Researcher: The target is pseudoazurin from Hyphomicrobiales: MKSRLLLVAAALLAISGSAQAANFDVLMLNKGTDGKTMGFSPSFLQIEPGDTVTFIPADKGHNAETILGMIPTDAETWKGNLNEEFTVTFTVPGLYGFKCQPHFGMGMVGLIEVGGDKSNLTGLMDVRLPAKAQARMMELFAKTSPRQ

The starting design is a 92-residue minibinder: MVKFFFPVKFKGGEILTLTVTVDDLKGEDPKIIIKDISLLDEDLDELDEEEAKKKFEKHKEKLLKKIREKIIEQREEPEEDEDDFSFDMELE

In silico complex, binder last:
Amino acid sequence: MKSRLLLVAAALLAISGSAQAANFDVLMLNKGTDGKTMGFSPSFLQIEPGDTVTFIPADKGHNAETILGMIPTDAETWKGNLNEEFTVTFTVPGLYGFKCQPHFGMGMVGLIEVGGDKSNLTGLMDVRLPAKAQARMMELFAKTSPRQ
Amino acid sequence: MVKFFFPVKFKGGEILTLTVTVDDLKGEDPKIIIKDISLLDEDLDELDEEEAKKKFEKHKEKLLKKIREKIIEQREEPEEDEDDFSFDMELE
């Protein structure tokens, strides 16, 4: 009787929160909420493994896709179509750099930190980017967790 | 097929985005193919296709010259076959 109640209490803790993934919306905009021309809003996001991000084409002419060389080693690349509402599930901890391909040259980039893990940051910093994308990405790198 | 994107900022604040593919990319005279044209006004609101085409045609020679130059420069770079390209440009 007492040991069965303890197991039920442990099972209730397991049910009460850890099983539910959160979804986060990222708008693809001609004018970002930060006032930048061609932007994701938010452009930096901290999530947990198992969470999803939905990229919403709030304005036309945008997509979201991984930047080559800017994801964790064990993660898969992803590429949404233009004007597509597109959802990604994030399971591998680390940093994910992403872009709008048509507006990459204008600096339309974002960064997702999964599980507070920035172990791949140094590798991301070595990737060559267009000048405006590089400048914006450096701002986003500064927002990553301070842990070292 | 590799795509080239040219978001072109105009002095008045308009943005013309060209989607381009290239036939005979490695040859002496690459053939530029315009796949799509879009235009945003100075408030970043989308203008219609007719206005986008008019804006492109008005600047066509200058745009194609700059696009050709960027494409030729890019093909000198090794190993970017798996990704599309985007080049920021400005006119008048």
């Amino acid at each position: 009787m007492k040991s069965r109640l303890l197991l039920v209490a442990a099972a209730l803790l397991a049910i009460s929160g850890s099983a539910q993934a959160a979804n986060f919306d990222v708008l693809m905009l001609n004018k970002g909420t930060d006032g930048k021309t061609m932007g994701f809003s938010p452009s930096f996001l901290q999530i947990e493994p198992g969470d999803t991000v939905t990229f919403i084409p709030a304005d036309k002419g945008h997509n979201a896709e991984t930047i080559l060389g800017m994801i964790p080693t064990d993660a898969e690349t992803w590429k949404g179509n233009l004007n597509e509402e597109f959802t990604v599930t994030f399971t591998v901890p680390g940093l994910y750099g992403f872009k709008c391909q048509p507006h990459f040259g204008m600096g339309m980039v974002g960064l997702i930190e999964v599980g507070g893990d920035k172990s791949n940051l140094t590798g991301l910093m070595d990737v060559r980017l267009p000048a405006k994308a590089q400048a914006r990405m450096m701002e986003l790198f500064a927002k990553t967790s301070p842990r070292q | 097929m590799v795509k080239f994107f040219f978001p072109v900022k105009f002095k008045g604040g308009e943005i013309l985005t060209l989607t381009v593919t290239v036939d005979d990319l490695k040859g002496e005279d690459p053939k530029i193919i315009i796949k799509d044209i879009s235009l945003l006004d100075e408030d970043l609101d989308e203008l219609d296709e007719e206005e986008a085409k008019k804006k492109f045609e008005k600047h066509k020679e200058k745009l194609l010259k700059k696009i050709r130059e960027k494409i030729i420069e890019q093909r000198e770079e090794p190993e970017e076959d798996e990704d599309d390209f985007s080049f920021d440009m400005e006119l008048e």

Where do they meet?

Modeller: Mostly on target loops. The binder's strands cover target Met38 and the stretch from Gln101 to Met106, while its loops reach target Asn30, Lys60, Lys99 and Lys132. All structures and effects on binding here are computed predictions, not measurements.

Researcher: True or false: compared with the starting design, F5L changes binding very little.

Modeller: False; predicted binding deteriorates. Binder Phe5, in the first strand, rests against target Gln101 and Pro102. Leucine keeps Pro102 but trades Gln101 for target Gly61 and Leu82, and binder Leu44 loses its backbone hydrogen bond to target Asn30. The flat ring probably fits this loop better.

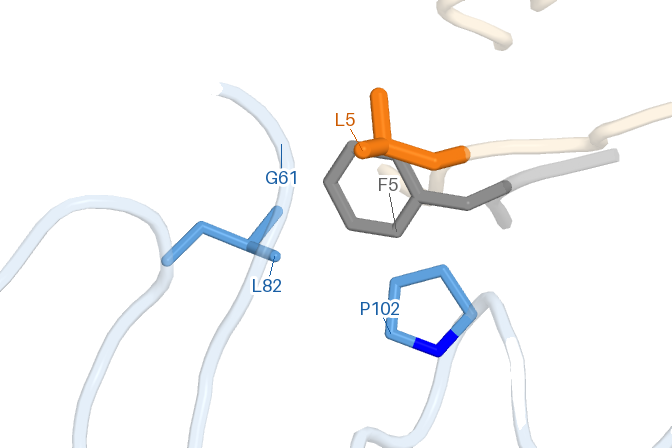
F5L near target Gly61, Leu82 and Pro102, with the old binder overlaid on the new pose, the old side chain gray, the new orange and target residues blue. Dashes in these pictures mark polar contacts in a single prediction; the text counts only contacts that most of the models share.

Researcher: Would L40Q make a stronger or a weaker candidate?

Modeller: Much weaker, the prediction suggests. Binder Leu40, in the third strand, lies against target Asn30 and Met38. The glutamine design cannot be placed reliably, so its contacts are unknown, but a polar amide plausibly suits that methionine poorly.

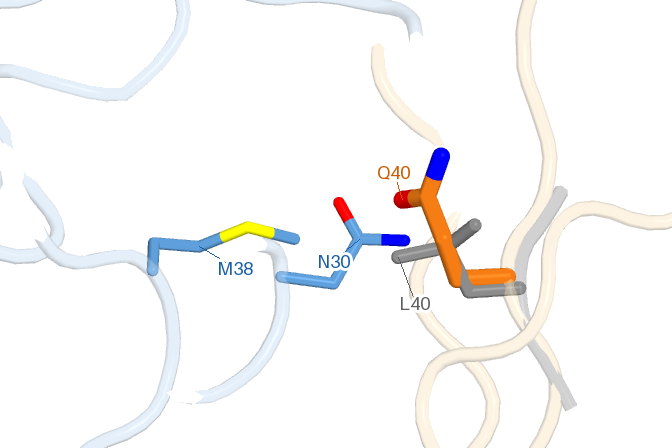
L40Q with target Asn30 and Met38.

Researcher: Describe the change in predicted affinity from P7M, L44D and D88Y together.

Modeller: Predicted affinity falls. In the first strand, binder Met7 extends proline's contact with target Met106 to Pro102, His103 and Gly105. In the binder's loops, Asp44 hydrogen-bonds to target Thr37 but loses the backbone bond to Asn30, and Tyr88 gives up the salt bridge to target Lys132. No single substitution can be blamed from this design.

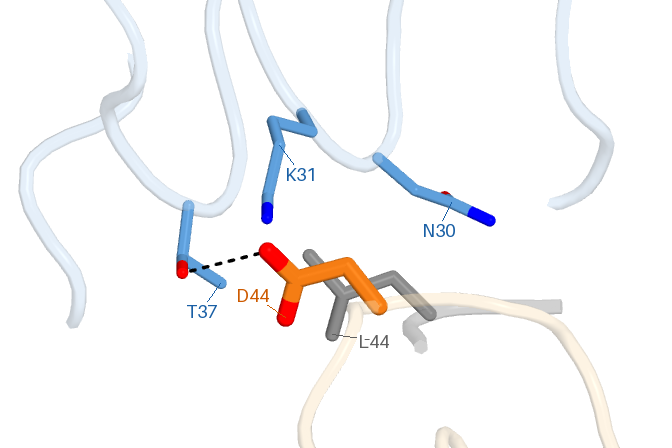
L44D with target Asn30, Lys31 and Thr37.

Researcher: True or false: F5V makes little difference to binding.

Modeller: False; modelled binding weakens. Valine touches target Pro102 but, unlike phenylalanine, misses Gln101, perhaps because it is too short. The binder shifts, and its Asp84 also lets go of that glutamine.

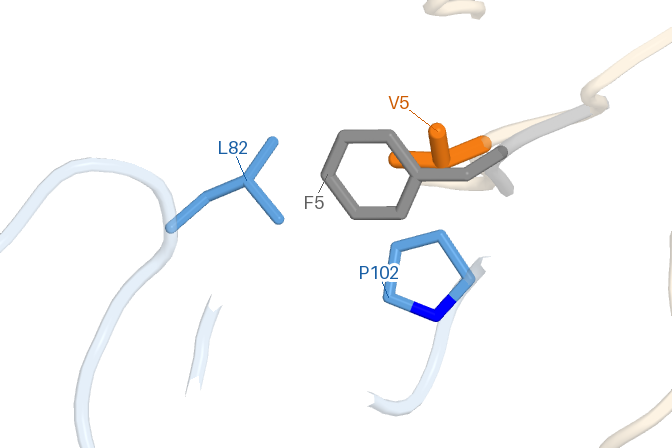
F5V with target Leu82 and Pro102, the old binder overlaid on the new pose.

Researcher: Is the S86M design a stronger or a weaker candidate?

Modeller: Weaker, by prediction. Binder Ser86, in the fourth strand, hydrogen-bonds to the backbone of target Pro102, Phe104 and Gly105. Methionine touches target Phe104 and Pro130 but has no hydroxyl to make those bonds, which likely explains the loss.

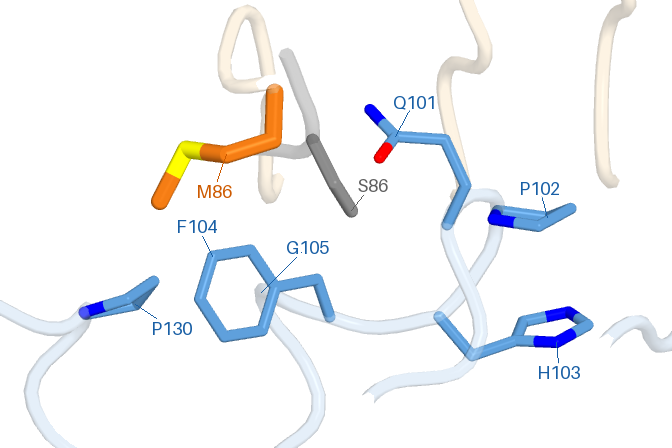
S86M with target Gln101 through Gly105 and Pro130.

Researcher: What happens to predicted affinity with F5A?

Modeller: It falls. Alanine contacts target Leu82 and Pro102 in a shifted pose, without the ring's contact with Gln101. Binder Leu44 and Asp84 also lose their backbone hydrogen bonds to the target, suggesting that the ring helps position the whole binder.

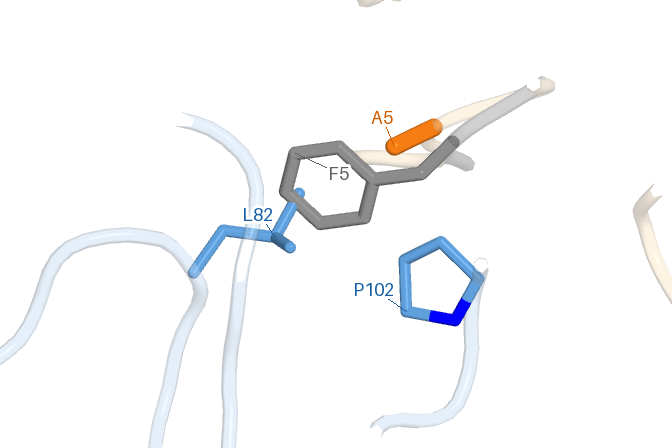
F5A with target Leu82 and Pro102, the old binder overlaid on the new pose.

Researcher: True or false: S86Q leaves binding much as it is.

Modeller: False; computed binding deteriorates. Glutamine lies against target Phe104 and Gly105 without reproducing serine's bonds to the backbone. Since both a polar and a nonpolar long side chain do worse, small size seems to matter here.

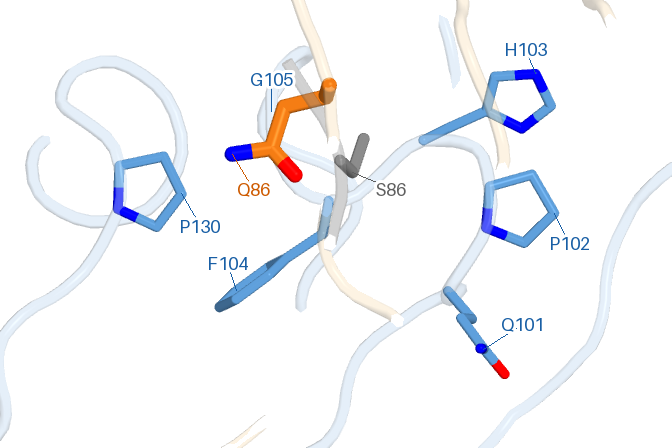
S86Q with target Gln101 through Gly105 and Pro130.

Researcher: Would combining L40M, E46Q and D84S give a stronger or a weaker candidate?

Modeller: A far weaker one is predicted. Binder Met40 retains leucine's partners, target Asn30 and Met38. Binder loop residue 46 loses its charge and only grazes target Lys60, its former salt-bridge partner. The pose shifts, and binder residue 84, in the fourth strand, leaves target Gln101 to bond with the backbone of Pro102 and Gly105. This design cannot separate the three effects.

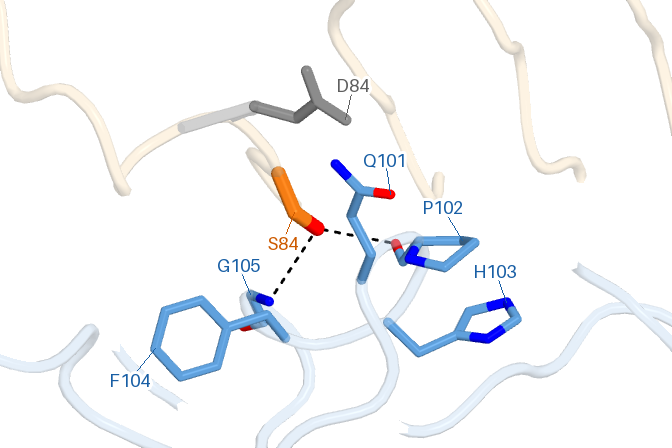
D84S with target Gln101 through Gly105, the old binder overlaid on the new pose.

Researcher: Describe the effect of P7M alone on predicted affinity.

Modeller: Predicted affinity falls sharply. Methionine keeps target Met106 and adds Met38 and His103, but binder Ile15 loses both target methionines. The longer side chain may crowd out its neighbour. The earlier combination containing P7M suffers less, so these effects apparently do not simply add.

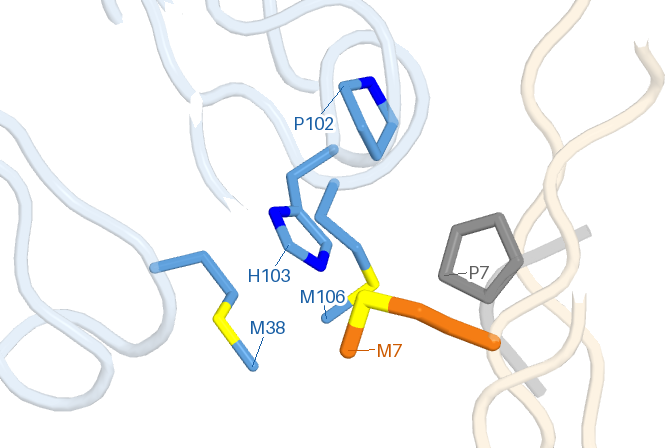
P7M with target Met38, Pro102, His103 and Met106.

Researcher: True or false: D84S alone changes binding very little.

Modeller: False; predicted binding improves, and this design becomes the current lead. Where aspartate contacts target Gln101, serine hydrogen-bonds to the backbone of target Pro102, Phe104 and Gly105, taking over the Pro102 bond from binder Ser86. In the shifted pose, binder Asp81 replaces Asp83 opposite target Lys99, and binder Glu79 pairs with target Arg128. A small hydroxyl again seems to suit this backbone. The earlier triple's loss therefore points to L40M, E46Q or their combination with serine.

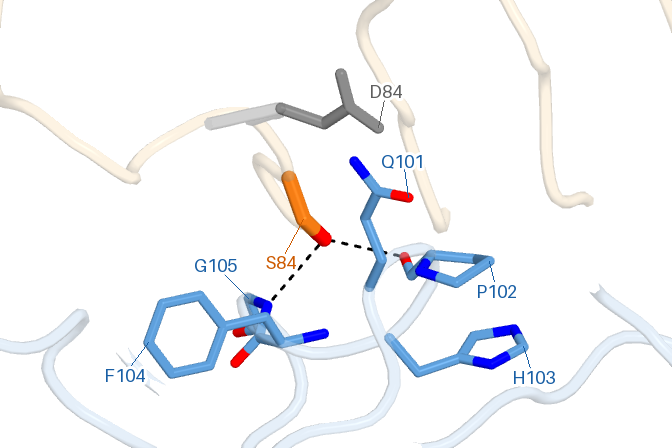
D84S with target Gln101 through Gly105, the old binder overlaid on the new pose.

Researcher: Would T17N, D29N and S84D make the current lead stronger or weaker?

Modeller: Neither; it is predicted to be about equivalent, so the current lead stays. Binder Asn17, in the second strand, keeps threonine's hydrogen bond to target His103, and binder loop residue 29 has no lasting contact either way. As the pose shifts, the restored Asp84 trades serine's bonds for a backbone bond to target Gln101 and a salt bridge to target Lys79. The other substitutions may offset the reversal.

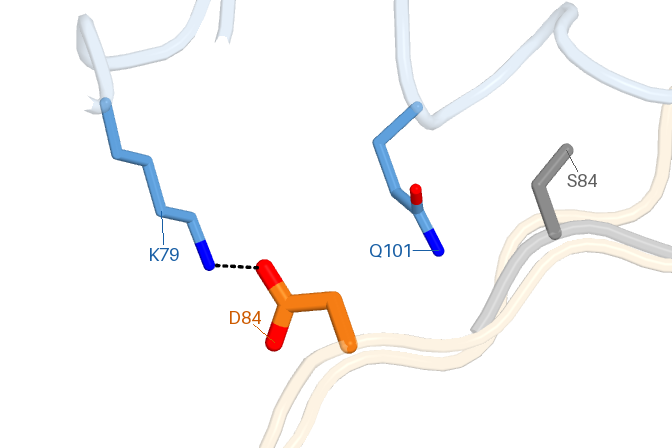
S84D with target Lys79 and Gln101, the old binder overlaid on the new pose.

Researcher: How does predicted affinity respond to L44D alone?

Modeller: It drops steeply. Aspartate keeps the backbone bond to target Asn30 and still touches Lys31, while a hydrogen bond replaces leucine's packing against target Thr37. Such modest changes hardly explain the size of the drop, though partly burying a charge could be costly.

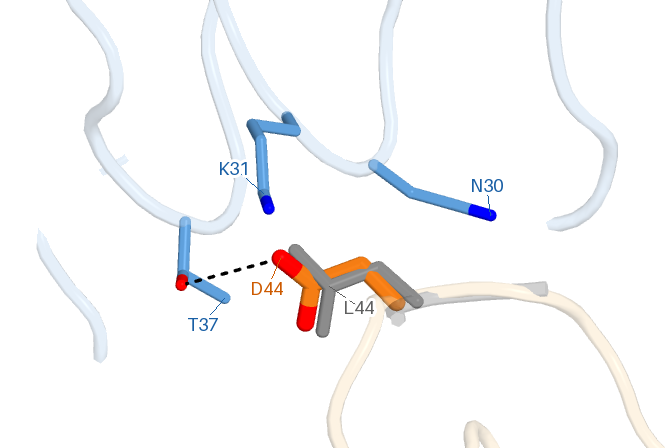
L44D with target Asn30, Lys31 and Thr37.

Researcher: True or false: L44I, D81K and D88E together change binding very little.

Modeller: False; predicted binding deteriorates greatly. Binder Ile44 holds target Asn30 but loses Lys31 and Thr37. Reversing the charge at binder loop position 81 removes its bonds to target Leu68 and Lys99. Binder Glu88 forms a salt bridge with target Lys132, which Asp88 only brushes in the current lead, but that evidently cannot compensate. The individual costs remain unresolved.

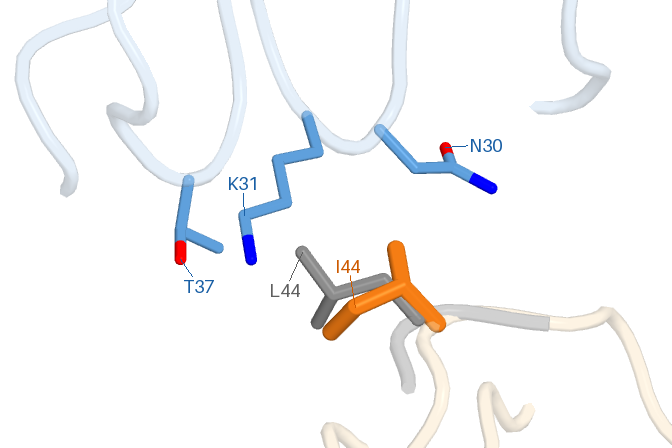
L44I with target Asn30, Lys31 and Thr37.

Researcher: Would K9E, T17N and I71V yield a stronger or a weaker candidate?

Modeller: Stronger, by prediction, and all three join the current lead. Binder Lys9, in the first strand, has no stable partner, whereas glutamate lies against target Met106 and pairs with Lys132. Binder Asn17 preserves the bond to target His103, and position 71, in the binder's helix, stays out of contact. The pose shifts, bringing binder Asp83 to target Lys79 and binder Ser84 to target Gln101. Better charge matching is a plausible reason, but no substitution is isolated.

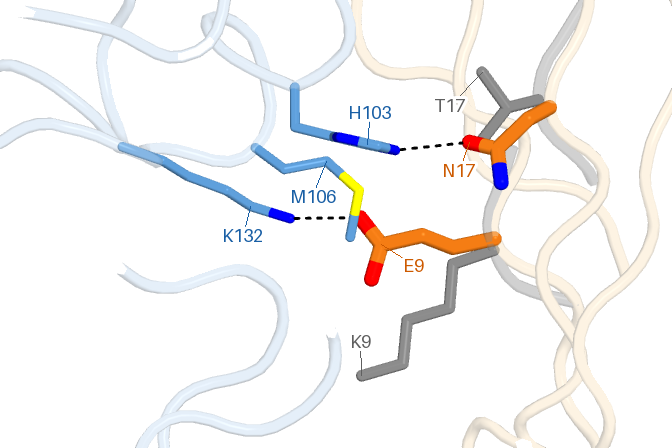
T17N and K9E with target His103, Met106 and Lys132.

Researcher: Describe the change in predicted affinity from E80D.

Modeller: Predicted affinity holds steady, and the current lead keeps glutamate. Neither acid at this binder loop position engages the target consistently, so shortening it presumably matters little.

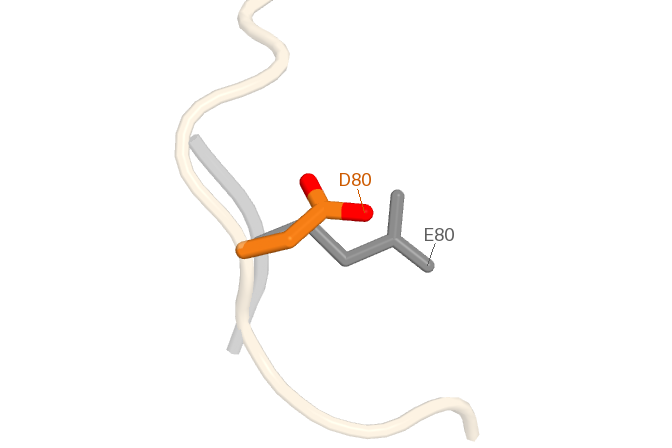
E80D, with no target residue near enough to draw.

Researcher: True or false: D88T has little effect on binding.

Modeller: False; predicted binding is far worse. In the current lead, binder Asp88 sits against target Gly105 and Met106 and forms a salt bridge with Lys132. The threonine design has no trustworthy placement, so the missing charge is only a likely cause.

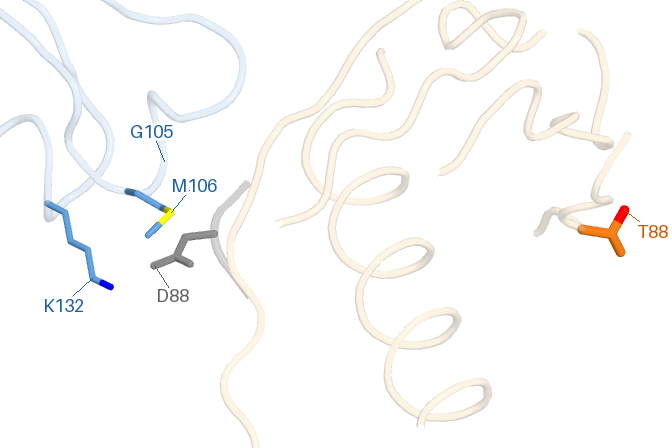
D88T laid onto the earlier design's pose, with target Gly105, Met106 and Lys132.

Researcher: Which design is best overall?

Modeller: The one carrying K9E, T17N, I71V and D84S, with a confidently modelled interface and far better predicted binding than the start: MVKFFFPVEFKGGEILNLTVTVDDLKGEDPKIIIKDISLLDEDLDELDEEEAKKKFEKHKEKLLKKIREKVIEQREEPEEDEDSFSFDMELE

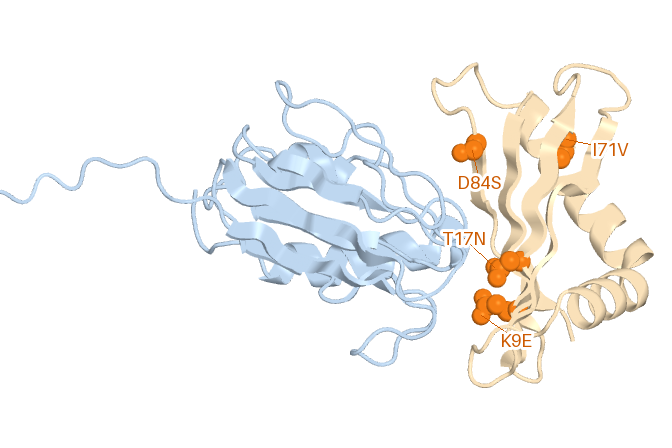
The final complex, with the target pale blue, the binder pale orange and side chains that differ from the start as orange spheres.

Researcher: What does this target want from a binder?

Modeller: The predictions favor nonpolar side chains of particular shapes: binder Phe5 against target Gln101 and Pro102, compact Pro7 against target His103 and Met106, Ile15 against target Met38, and Leu40 and Leu44 around target Asn30.

They also favor small hydroxyls at binder positions 84 and 86 for the target's Gln101 to Gly105 stretch, and a hydrogen-bonding side chain at binder 17 for target His103. Around these, binder acids meet target lysines: Glu46 with Lys60, Glu82 with Lys99, Asp83 with Lys79, and Glu9, Asp88 and Glu90 with Lys132.

On the binder, the predictions argue against shrinking Phe5, lengthening residues 7 or 86, making Leu40 or Leu44 polar, and removing the charge at 88. A substitution that adds contacts can still lower predicted affinity, so what its neighbours lose deserves equal attention.